The target was a bacterial DUF3768 domain-containing protein with this sequence: MHDTTDLSCARQRTERIALLNDAARQGRDRTARIVMTSGLLAEFSGDTVADSMMAQARLMAALRHCTFAPDSPERDFASMDVDGIKVLMKIDYFDTELAFGSEDPANPAMTRRVITLMRPADY

The starting design was an 87-residue minibinder: GISEERLKAIEEIMAKLAKNPNLKEYKKIFKENGLLTEELLKEEEDENEEEIQQVYVTKDGGIPTEEDEEKAIPAAALNILGRVLEQ

Predicted complex (target, then binder):
């Protein structure tokens, strides 16, 4: 037994979360942290500081332009291909102290987003 | 593409800026080394008007430590580097 009003509220909340995730991914949330695993960076050739920064720059571009399957309605998880390397993106919602999960990911005042770019092996 | 000479210059600049979170200084340094045009510099500022998100490298992902904060790179700097690489 579904109440149409309840489904609409849930969809509105989901889209609100998704819009906040878009903002974080695109650089419009100053409180969001972007994290890349060292294993992911090692997949790109070279081990110099320049090679690492080049890889990070390419990953940032991929992050800004990534697309989402319909089964990720919060747009908090994606798989992408960067130079032939499979990369996973995951957004986690923490409280403002980064100690526990957020009590309300739809409320940016209570939430700190951590975006992790990783290899499938790191997941 | 980008030449090996330009890549080495970028490496030196990014290493310096990783220890100095002053966003405006890194743009000036890139421009003085011929790595940015006025158009690229203005475009990046317009799109990222508010903030300097930080980018971290960790072994397992997740929440950066206080030590990781000291090594963070401004996302805006990496975005500019990415635009330079697309040339």
């Amino acid at each position: 037994m579904h109440d149409t009003t309840d489904l609409s509220c849930a969809r509105q909340r989901t889209e609100r979360i998704a819009l906040l995730n878009d903002a974080a991914r695109q650089g419009r949330d100053r409180t969001a942290r972007i994290v890349m695993t060292s294993g992911l960076l090692a997949e790109f050739s070279g081990d110099t500081v320049a090679d690492s920064m080049m890889a990070q720059a390419r990953l940032m571009a991929a992050l800004r332009h990534c697309t989402f399957a319909p089964d990720s309605p919060e747009r908090d998880f994606a798989s992408m291909d960067v130079d032939g390397i499979k990369v996973l993106m995951k957004i986690d919602y923490f409280d403002t102290e980064l100690a526990f999960g957020s009590e309300d990911p739809a409320n940016p005042a209570m939430t700190r987003r951590v975006i992790t770019l990783m290899r499938p092996a790191d997941y | 593409g980008i030449s090996e000479e330009r890549l080495k210059a970028i490496e030196e600049i990014m290493a310096k800026l990783a220890k100095n979170p002053n966003l405006k200084e890194y743009k000036k340094i890139f421009k003085e080394n011929g790595l940015l045009t006025e158009e690229l510099l203005k475009e990046e500022e317009d799109e990222n008007e508010e903030e300097i998100q930080q980018v971290y490298v960790t072994k397992d992902g997740g929440i950066p430590t206080e030590e990781d904060e000291e090594k963070a790179i401004p996302a805006a700097a990496l975005n500019i580097l990415g635009r330079v690489l697309e040339q």

The site had two main parts, a strand and a helix. Binder strand 1 paired with the target strand through backbone hydrogen bonds to I34, M36 and S38, while binder helices 1 and 5 lay against a mostly nonpolar face of the target helix that included A50, M53, M54, A57 and M60. Target arginines R30, R33 and R64 stood around the edges. All structures and binding outcomes here were predicted by a computer model, and none was measured. Each round made one or more swaps in the running best, initially the starting design, and was judged against it.

Round 1 swapped L to Y at position 7 and E to R at position 50. Binder L7, in helix 1, had rested against target M54, while loop residue E50 had no lasting partner. The pair was predicted to be neutral and was not kept. Y7 still met M54 and hydrogen-bonded to target D51, and R50 grazed target R28, but these additions seemed to be worth little.

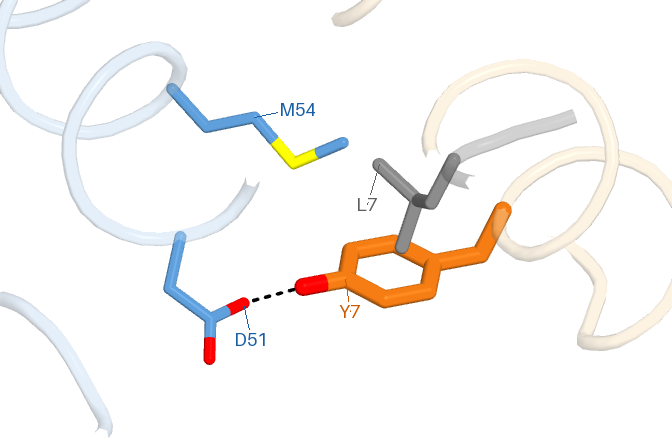
L to Y at position 7 beside target D51 and M54, with the old side chain gray, the new one orange and target residues blue. The close-ups each come from a single predicted structure, whose polar contacts are dashed; the description keeps to bonds found in a majority of the models.

Round 2 changed Q to F at position 54 and P to E at position 64. Binder Q54 had shared a backbone hydrogen bond with target I34, and loop residue P64 had leaned on target R33 and V35. Predicted binding was about the same, so the running best stayed. F54 only brushed I34, while E64 formed a salt bridge with R33. Gains and losses may have cancelled.

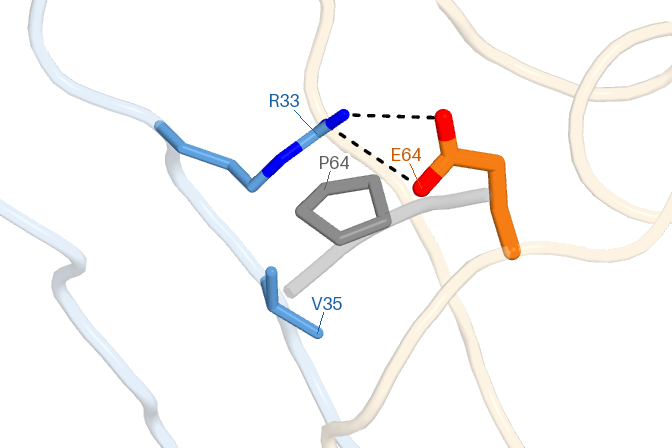
P to E at position 64, with target R33 and V35.

Round 3 tried T to R at position 58, in strand 1. The threonine had touched target V35 and made backbone hydrogen bonds to target M36 and S38. The swap was predicted to be harmless but was not adopted. Arginine preserved all of these contacts, probably because strand pairing depends mainly on the backbone.

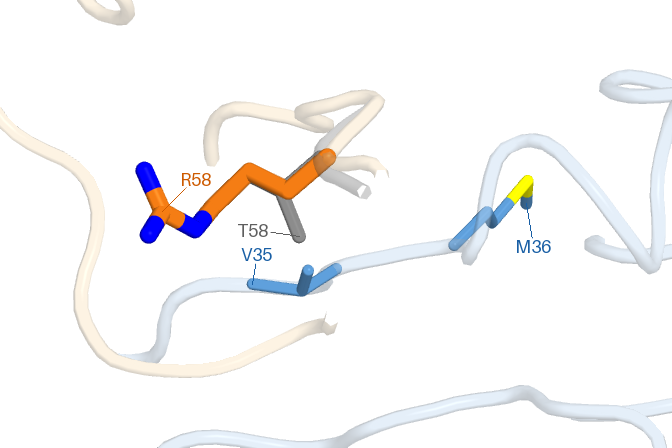
T to R at position 58, with target V35 and M36.

Round 4 combined V to M at position 57, T to N at 58, K to L at 59 and E to W at 69. In strand 1, V57 had contacted target S38 and L41, and T58 target V35, M36 and S38. Binder K59 had skimmed target T37 and S38, and E69, in helix 4, had formed a salt bridge with target R33. The variant underperformed by a wide margin in silico and was dropped. M57 and N58 kept the old partners, L59 grazed S38, and W69 lay against R33 and V35 without the charge pairing. Binder Y56, P64 and L81 each lost a contact, suggesting that added bulk disturbed the fit, though no single swap could be blamed.

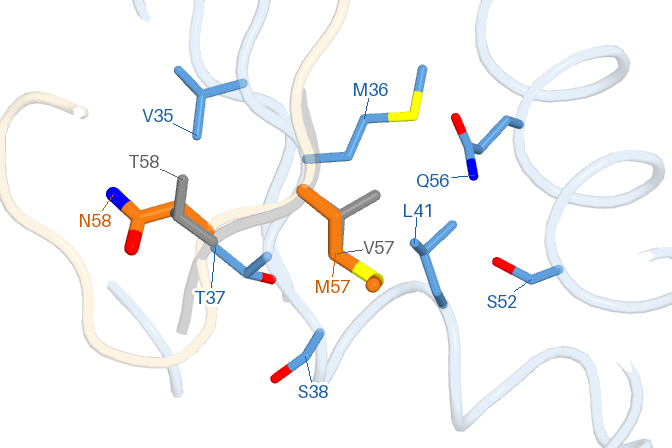
T to N at position 58 and V to M at position 57, with target V35 through S38, L41, S52 and Q56.

Round 5 swapped Q to L at position 54 and L to W at position 85. Binder Q54 had paired with the backbone of target I34, and L85, in helix 5, had touched target M54. Predicted binding hardly moved, and neither swap was kept. Both contacts survived, so these positions appeared to allow some variety.

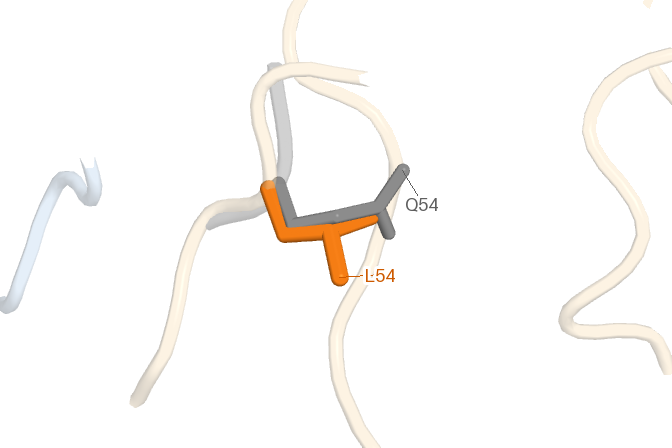
Q to L at position 54, with no target residue near enough to draw.

Round 6 changed E to R at position 11, in helix 1, and G to Y at position 82, in helix 5. E11 had sat against target A50, and G82 had scarcely reached target A57. This design outperformed the running best in silico and replaced it. R11 formed a salt bridge with target D51 and touched M54, while Y82 covered target A57, R58 and A61. Binder A18, Y26 and L78 also gained contacts along the target helix. A positive charge near an aspartate and a ring filling the space left by glycine were both plausible benefits, but the round did not separate them.

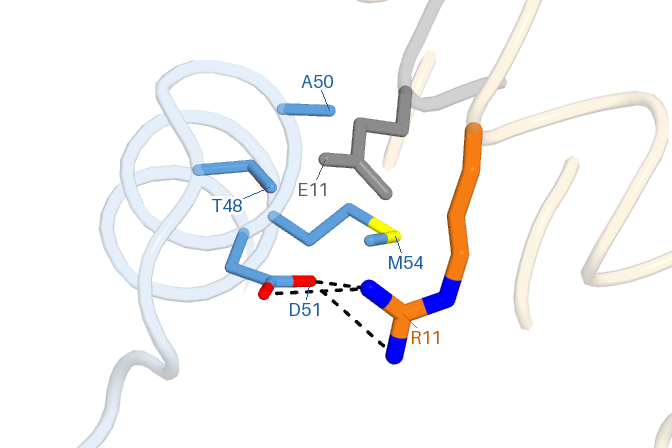
E to R at position 11, with the old binder laid onto the new pose beside target T48, A50, D51 and M54.

Round 7 brought E to A at position 25, E to V at 45, I to E at 63 and D to E at 68. Of the old residues, only I63, in a loop, had consistently touched the target, at F94 and L98. The set was predicted to be beneficial, and all four swaps were carried forward. E63 exchanged those nonpolar contacts for a salt bridge with target R33, and the other three stayed off the interface. The new charge pair may have helped, but so may changes within the binder.

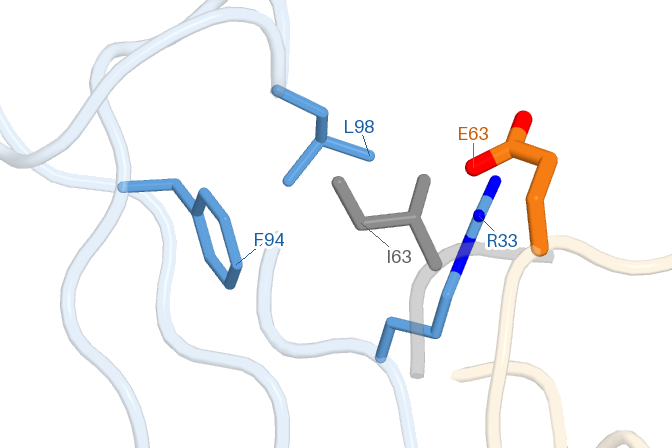
I to E at position 63, with target R33, F94 and L98.

Round 8 tested I to M at position 52, a loop residue in faint contact with target R30. The swap was predicted to be neutral and was left behind. Methionine made the same glancing contact, probably too slight to matter.

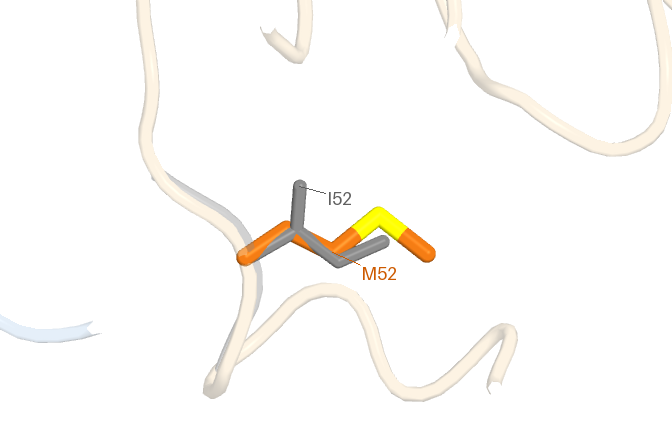
I to M at position 52, with no target residue in drawing range.

Round 9 swapped I to L at position 29, in helix 2, where the isoleucine had no regular target partner. The variant matched the running best in silico and did not replace it. Leucine also stayed off the target, and the loss of contacts from binder R11 to target A50 and binder L81 to target M54 carried no evident cost.

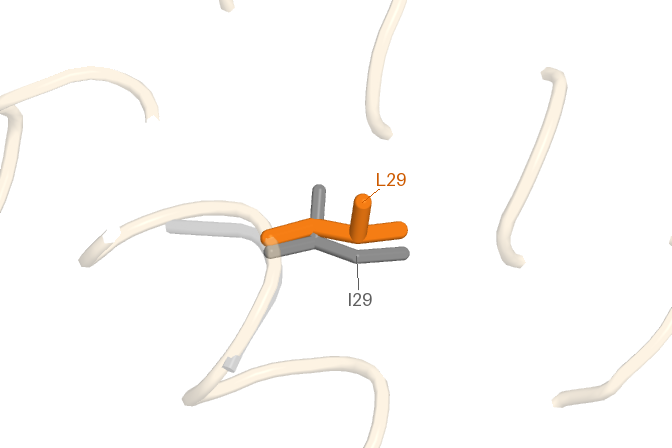
I to L at position 29, with no target residue close enough to show.

Round 10 changed D to E at position 60, a loop residue that had just reached target T37. Predicted binding was essentially unchanged, and the running best stood. The longer side chain carried the same charge and still only grazed T37, apparently finding nothing new.

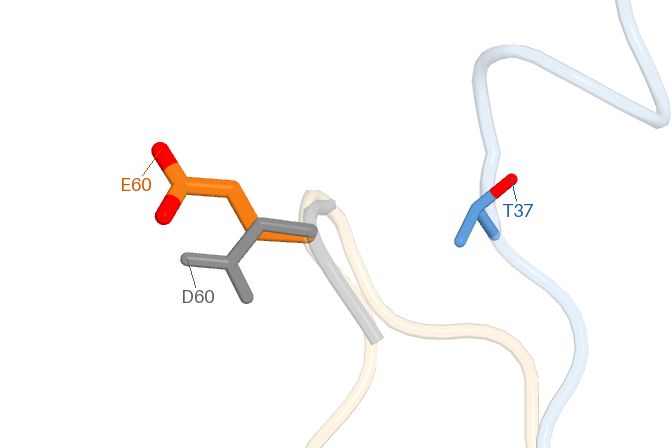
D to E at position 60, beside target T37.

Round 11 paired Y to V at position 26 with Q to D at position 53. Binder Y26, in helix 2, had touched target M53. Binder Q53, in a loop, had hydrogen-bonded to the backbone of target A24 and D29 while nestling among G27, R30, A32 and I34. Predicted binding was weaker, and the pair was rejected. Neither new residue held a target contact, and the binder also lost E51's salt bridge to target R30 and Q54's backbone bond to target I34. Aspartate is shorter than glutamine and its charged side chain cannot donate hydrogen bonds, which could explain the loosening, although losing the tyrosine may also have mattered.

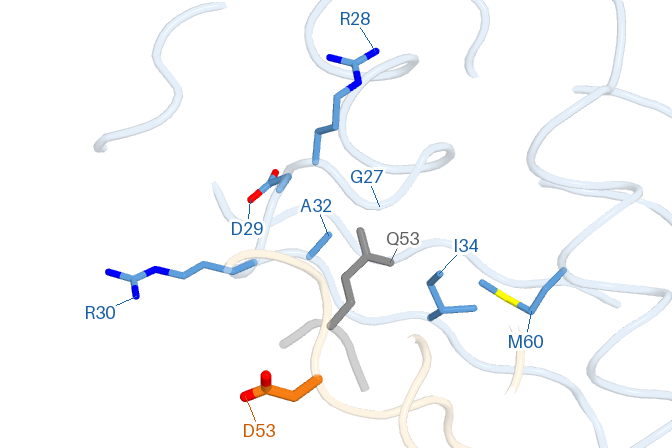
Q to D at position 53, with target G27 through R30, A32, I34 and M60.

Round 12 combined L to M at position 7, E to A at 51, N to S at 79 and L to P at 81. L7 had touched target M54, and E51 had paired with target R30. In helix 5, N79 had hydrogen-bonded to target R64, and L81 had lain against target M53, M54 and A57. The set was predicted to destabilize the complex severely and was discarded. A51 lost contact, while M7, S79 and P81 only brushed M54, R64 and A57, respectively. Proline was a likely culprit, since it removes a backbone hydrogen bond donor from a helix, but its effect was not isolated.

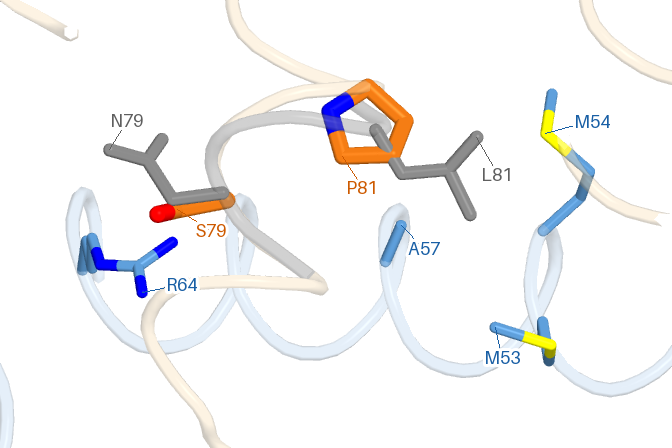
L to P at position 81 and N to S at position 79, with target M53, M54, A57 and R64.

Round 13 tried I to L at position 80, a helix 5 residue with no persistent target contact. The swap was predicted to be helpful and joined the running best. L80 did not engage the target either. Binder A18 gained a contact with target M53, while binder R11, M14 and L81 each lost one, so the contacts did not explain the gain. Leucine's greater preference for helices was one possibility.

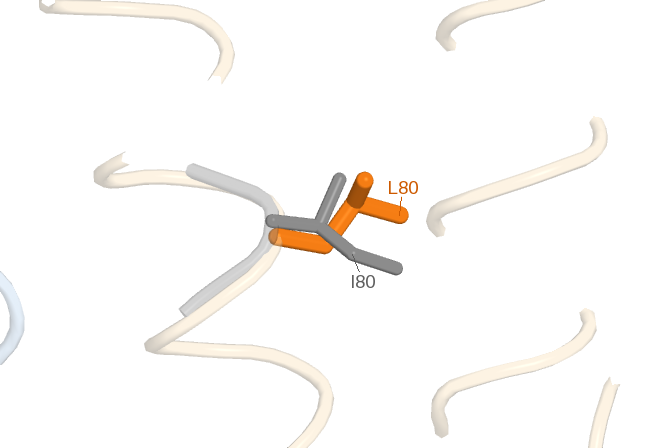
I to L at position 80, with no target residue near enough to appear.

Round 14 changed N to H at position 79, where the asparagine had rested on target R64 and hydrogen-bonded to it. The swap was predicted to be harmless, and the running best stayed. Histidine reproduced both interactions, presumably because it too can accept a hydrogen bond.

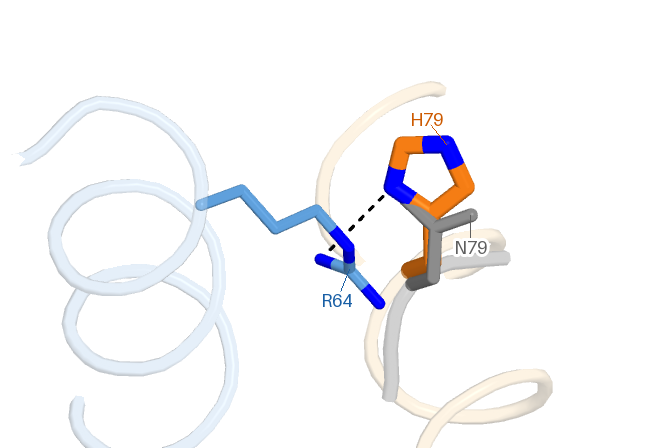
N to H at position 79, beside target R64.

Round 15 swapped Q to F at position 54, E to L at 63, L to Y at 78 and L to N at 85. Q54 had bonded to the backbone of target I34, and E63 had paired with target R33. In helix 5, L78 had contacted target Q56, A57 and M60, and L85 target M54. Predicted binding was far weaker, and nothing was kept. F54 and N85 retained the old contacts, while L63 traded the salt bridge for target V114. Y78 left M60, reached target M53 and hydrogen-bonded to Q56. A poorer fit of helix 5 was plausible, but the four swaps could not be disentangled.

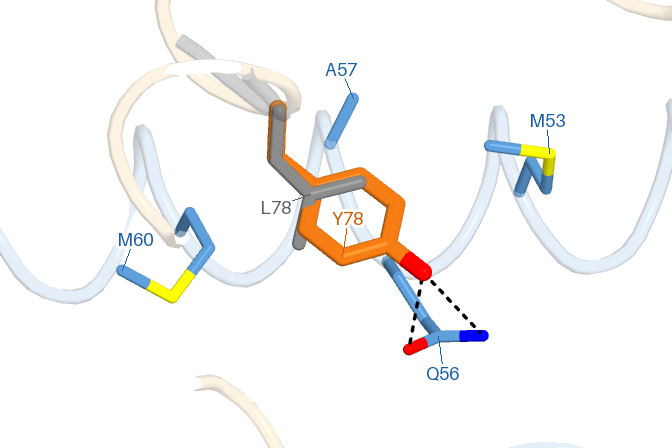
L to Y at position 78, with target M53, Q56, A57 and M60.

Round 16 tested L to F at position 81, where the leucine had sat against target M53 and A57. This lone swap was predicted to be strongly deleterious and was rejected. F81 kept both partners and added target M54, so lost contacts were not the explanation. The rigid ring probably suited the space between the helices less well than leucine did.

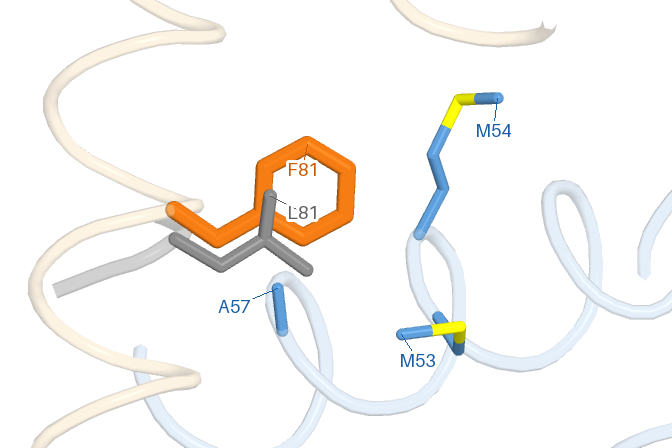
L to F at position 81, with target M53, M54 and A57.

Round 17 changed E to Q at position 51, a loop residue lying against target R30. The variant performed about as well as the running best in silico and was not adopted. Q51 still touched R30, suggesting that the charge was dispensable. The salt bridge from binder E63 to target R33 also disappeared without an evident penalty.

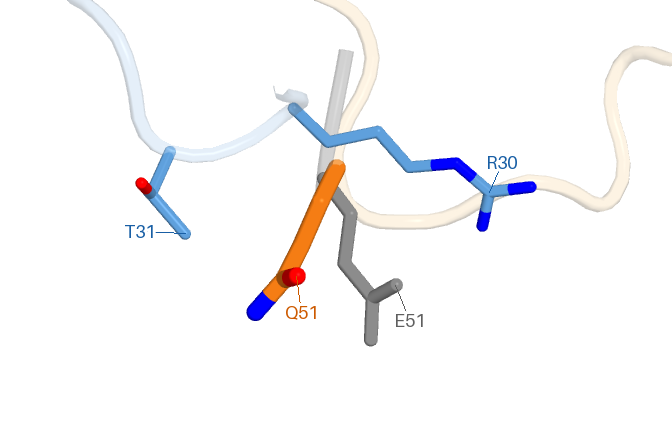
E to Q at position 51, with target R30 and T31.

Round 18 combined L to Q at position 7, Y to E at 56, L to V at 81 and Y to W at 82. L7 had grazed target M54, and strand residue Y56 had leaned on target R33 while bonding to the backbone of I34 and M36. L81 had touched target M53 and A57, and Y82 target A57, R58 and A61. The design greatly underperformed in silico and was dropped. Q7 left the target, E56 kept the strand pairing and formed a salt bridge with R33, and W82 kept the tyrosine's partners. V81 no longer reached M53. Given round 16, the shorter valine was a reasonable suspect, though not a proven one.

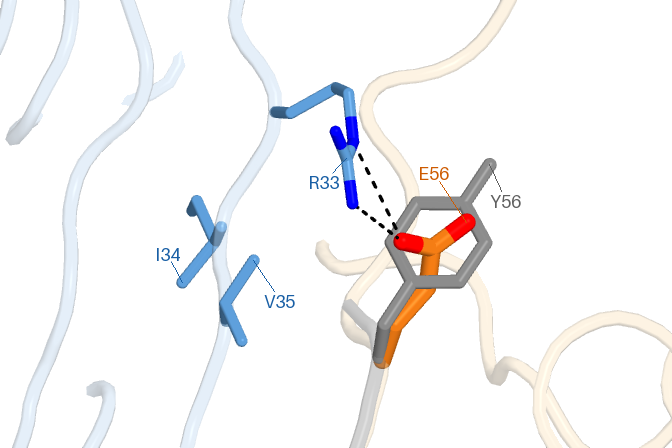
Y to E at position 56, with target R33, I34 and V35.

Round 19 swapped M to K at position 14, E to W at 51, I to W at 52 and A to W at 75. M14, in helix 1, had contacted target A50 and M53. E51 had touched target R30, I52 had brushed it, and A75, in helix 5, had just reached target M60. The set was predicted to be very harmful and was discarded. K14 lost M53, and W51 and W52 held no target contact. W75 spread across target R25, Q26, G27, I34, M60, L63 and R64, while binder Q53 lost its hold on target A24 and G27 and bonded to A32. W75 may have crowded the glutamine's niche, and lysine may have suited the nonpolar patch poorly, but neither was tested alone.

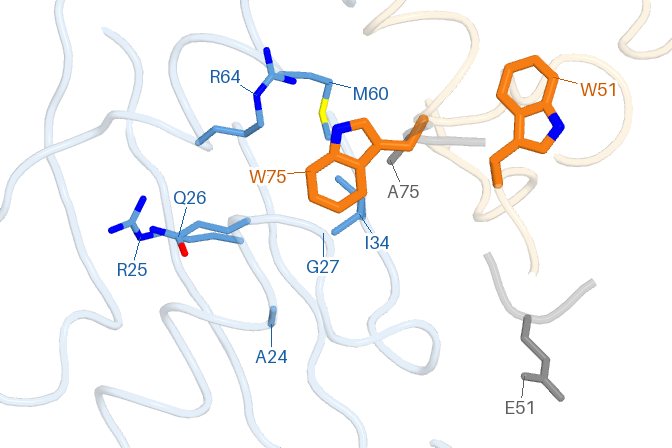
A to W at position 75 and E to W at position 51, with target A24 through G27, I34, M60 and R64.

The overall best design came from round 13, and it far outperformed the start in silico, with a confidently predicted interface. It carried R11 and Y82 from round 6, A25, V45, E63 and E68 from round 7, and L80 from round 13.

Its sequence was: GISEERLKAIREIMAKLAKNPNLKAYKKIFKENGLLTEELLKEEVDENEEEIQQVYVTKDGGEPTEEEEEKAIPAAALNLLYRVLEQ

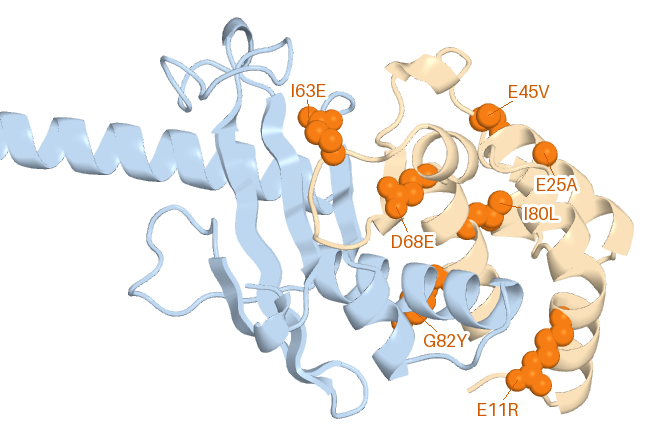
The whole final complex, with the target pale blue, the binder pale orange and side chains that differ from the start as orange spheres.

Taken together, the predictions favored a binder that paired with the target strand and covered the nonpolar face of the target helix. Binder positions 54, 56 and 58 supplied the backbone hydrogen bonds, with some freedom of side chain at 54 and 58, while V55 and V57 added compact nonpolar contacts. Against the target helix, the favored design placed methionine at 14, leucines at 78, 81 and 85, and tyrosine at 82, whose predicted benefit came jointly with arginine at 11. Leucine at 81 was the clearest preference, whereas 85 also accepted tryptophan. Just off the interface, leucine was favored over isoleucine at 80.

At the edges, the predictions were consistent with keeping glutamine at binder position 53 to bond to the backbone of target A24 and D29, and asparagine or histidine at 79 to meet target R64. Salt bridges to target R30 and R33 appeared optional. The predictions argued directly against phenylalanine at binder position 81 and, less certainly because the swaps came in groups, against proline or valine there, aspartate at 53, lysine at 14, and extra bulk at 57, 69, 75 or 78. Side chains that fitted the available space seemed to count for more than side chains that touched more of the target.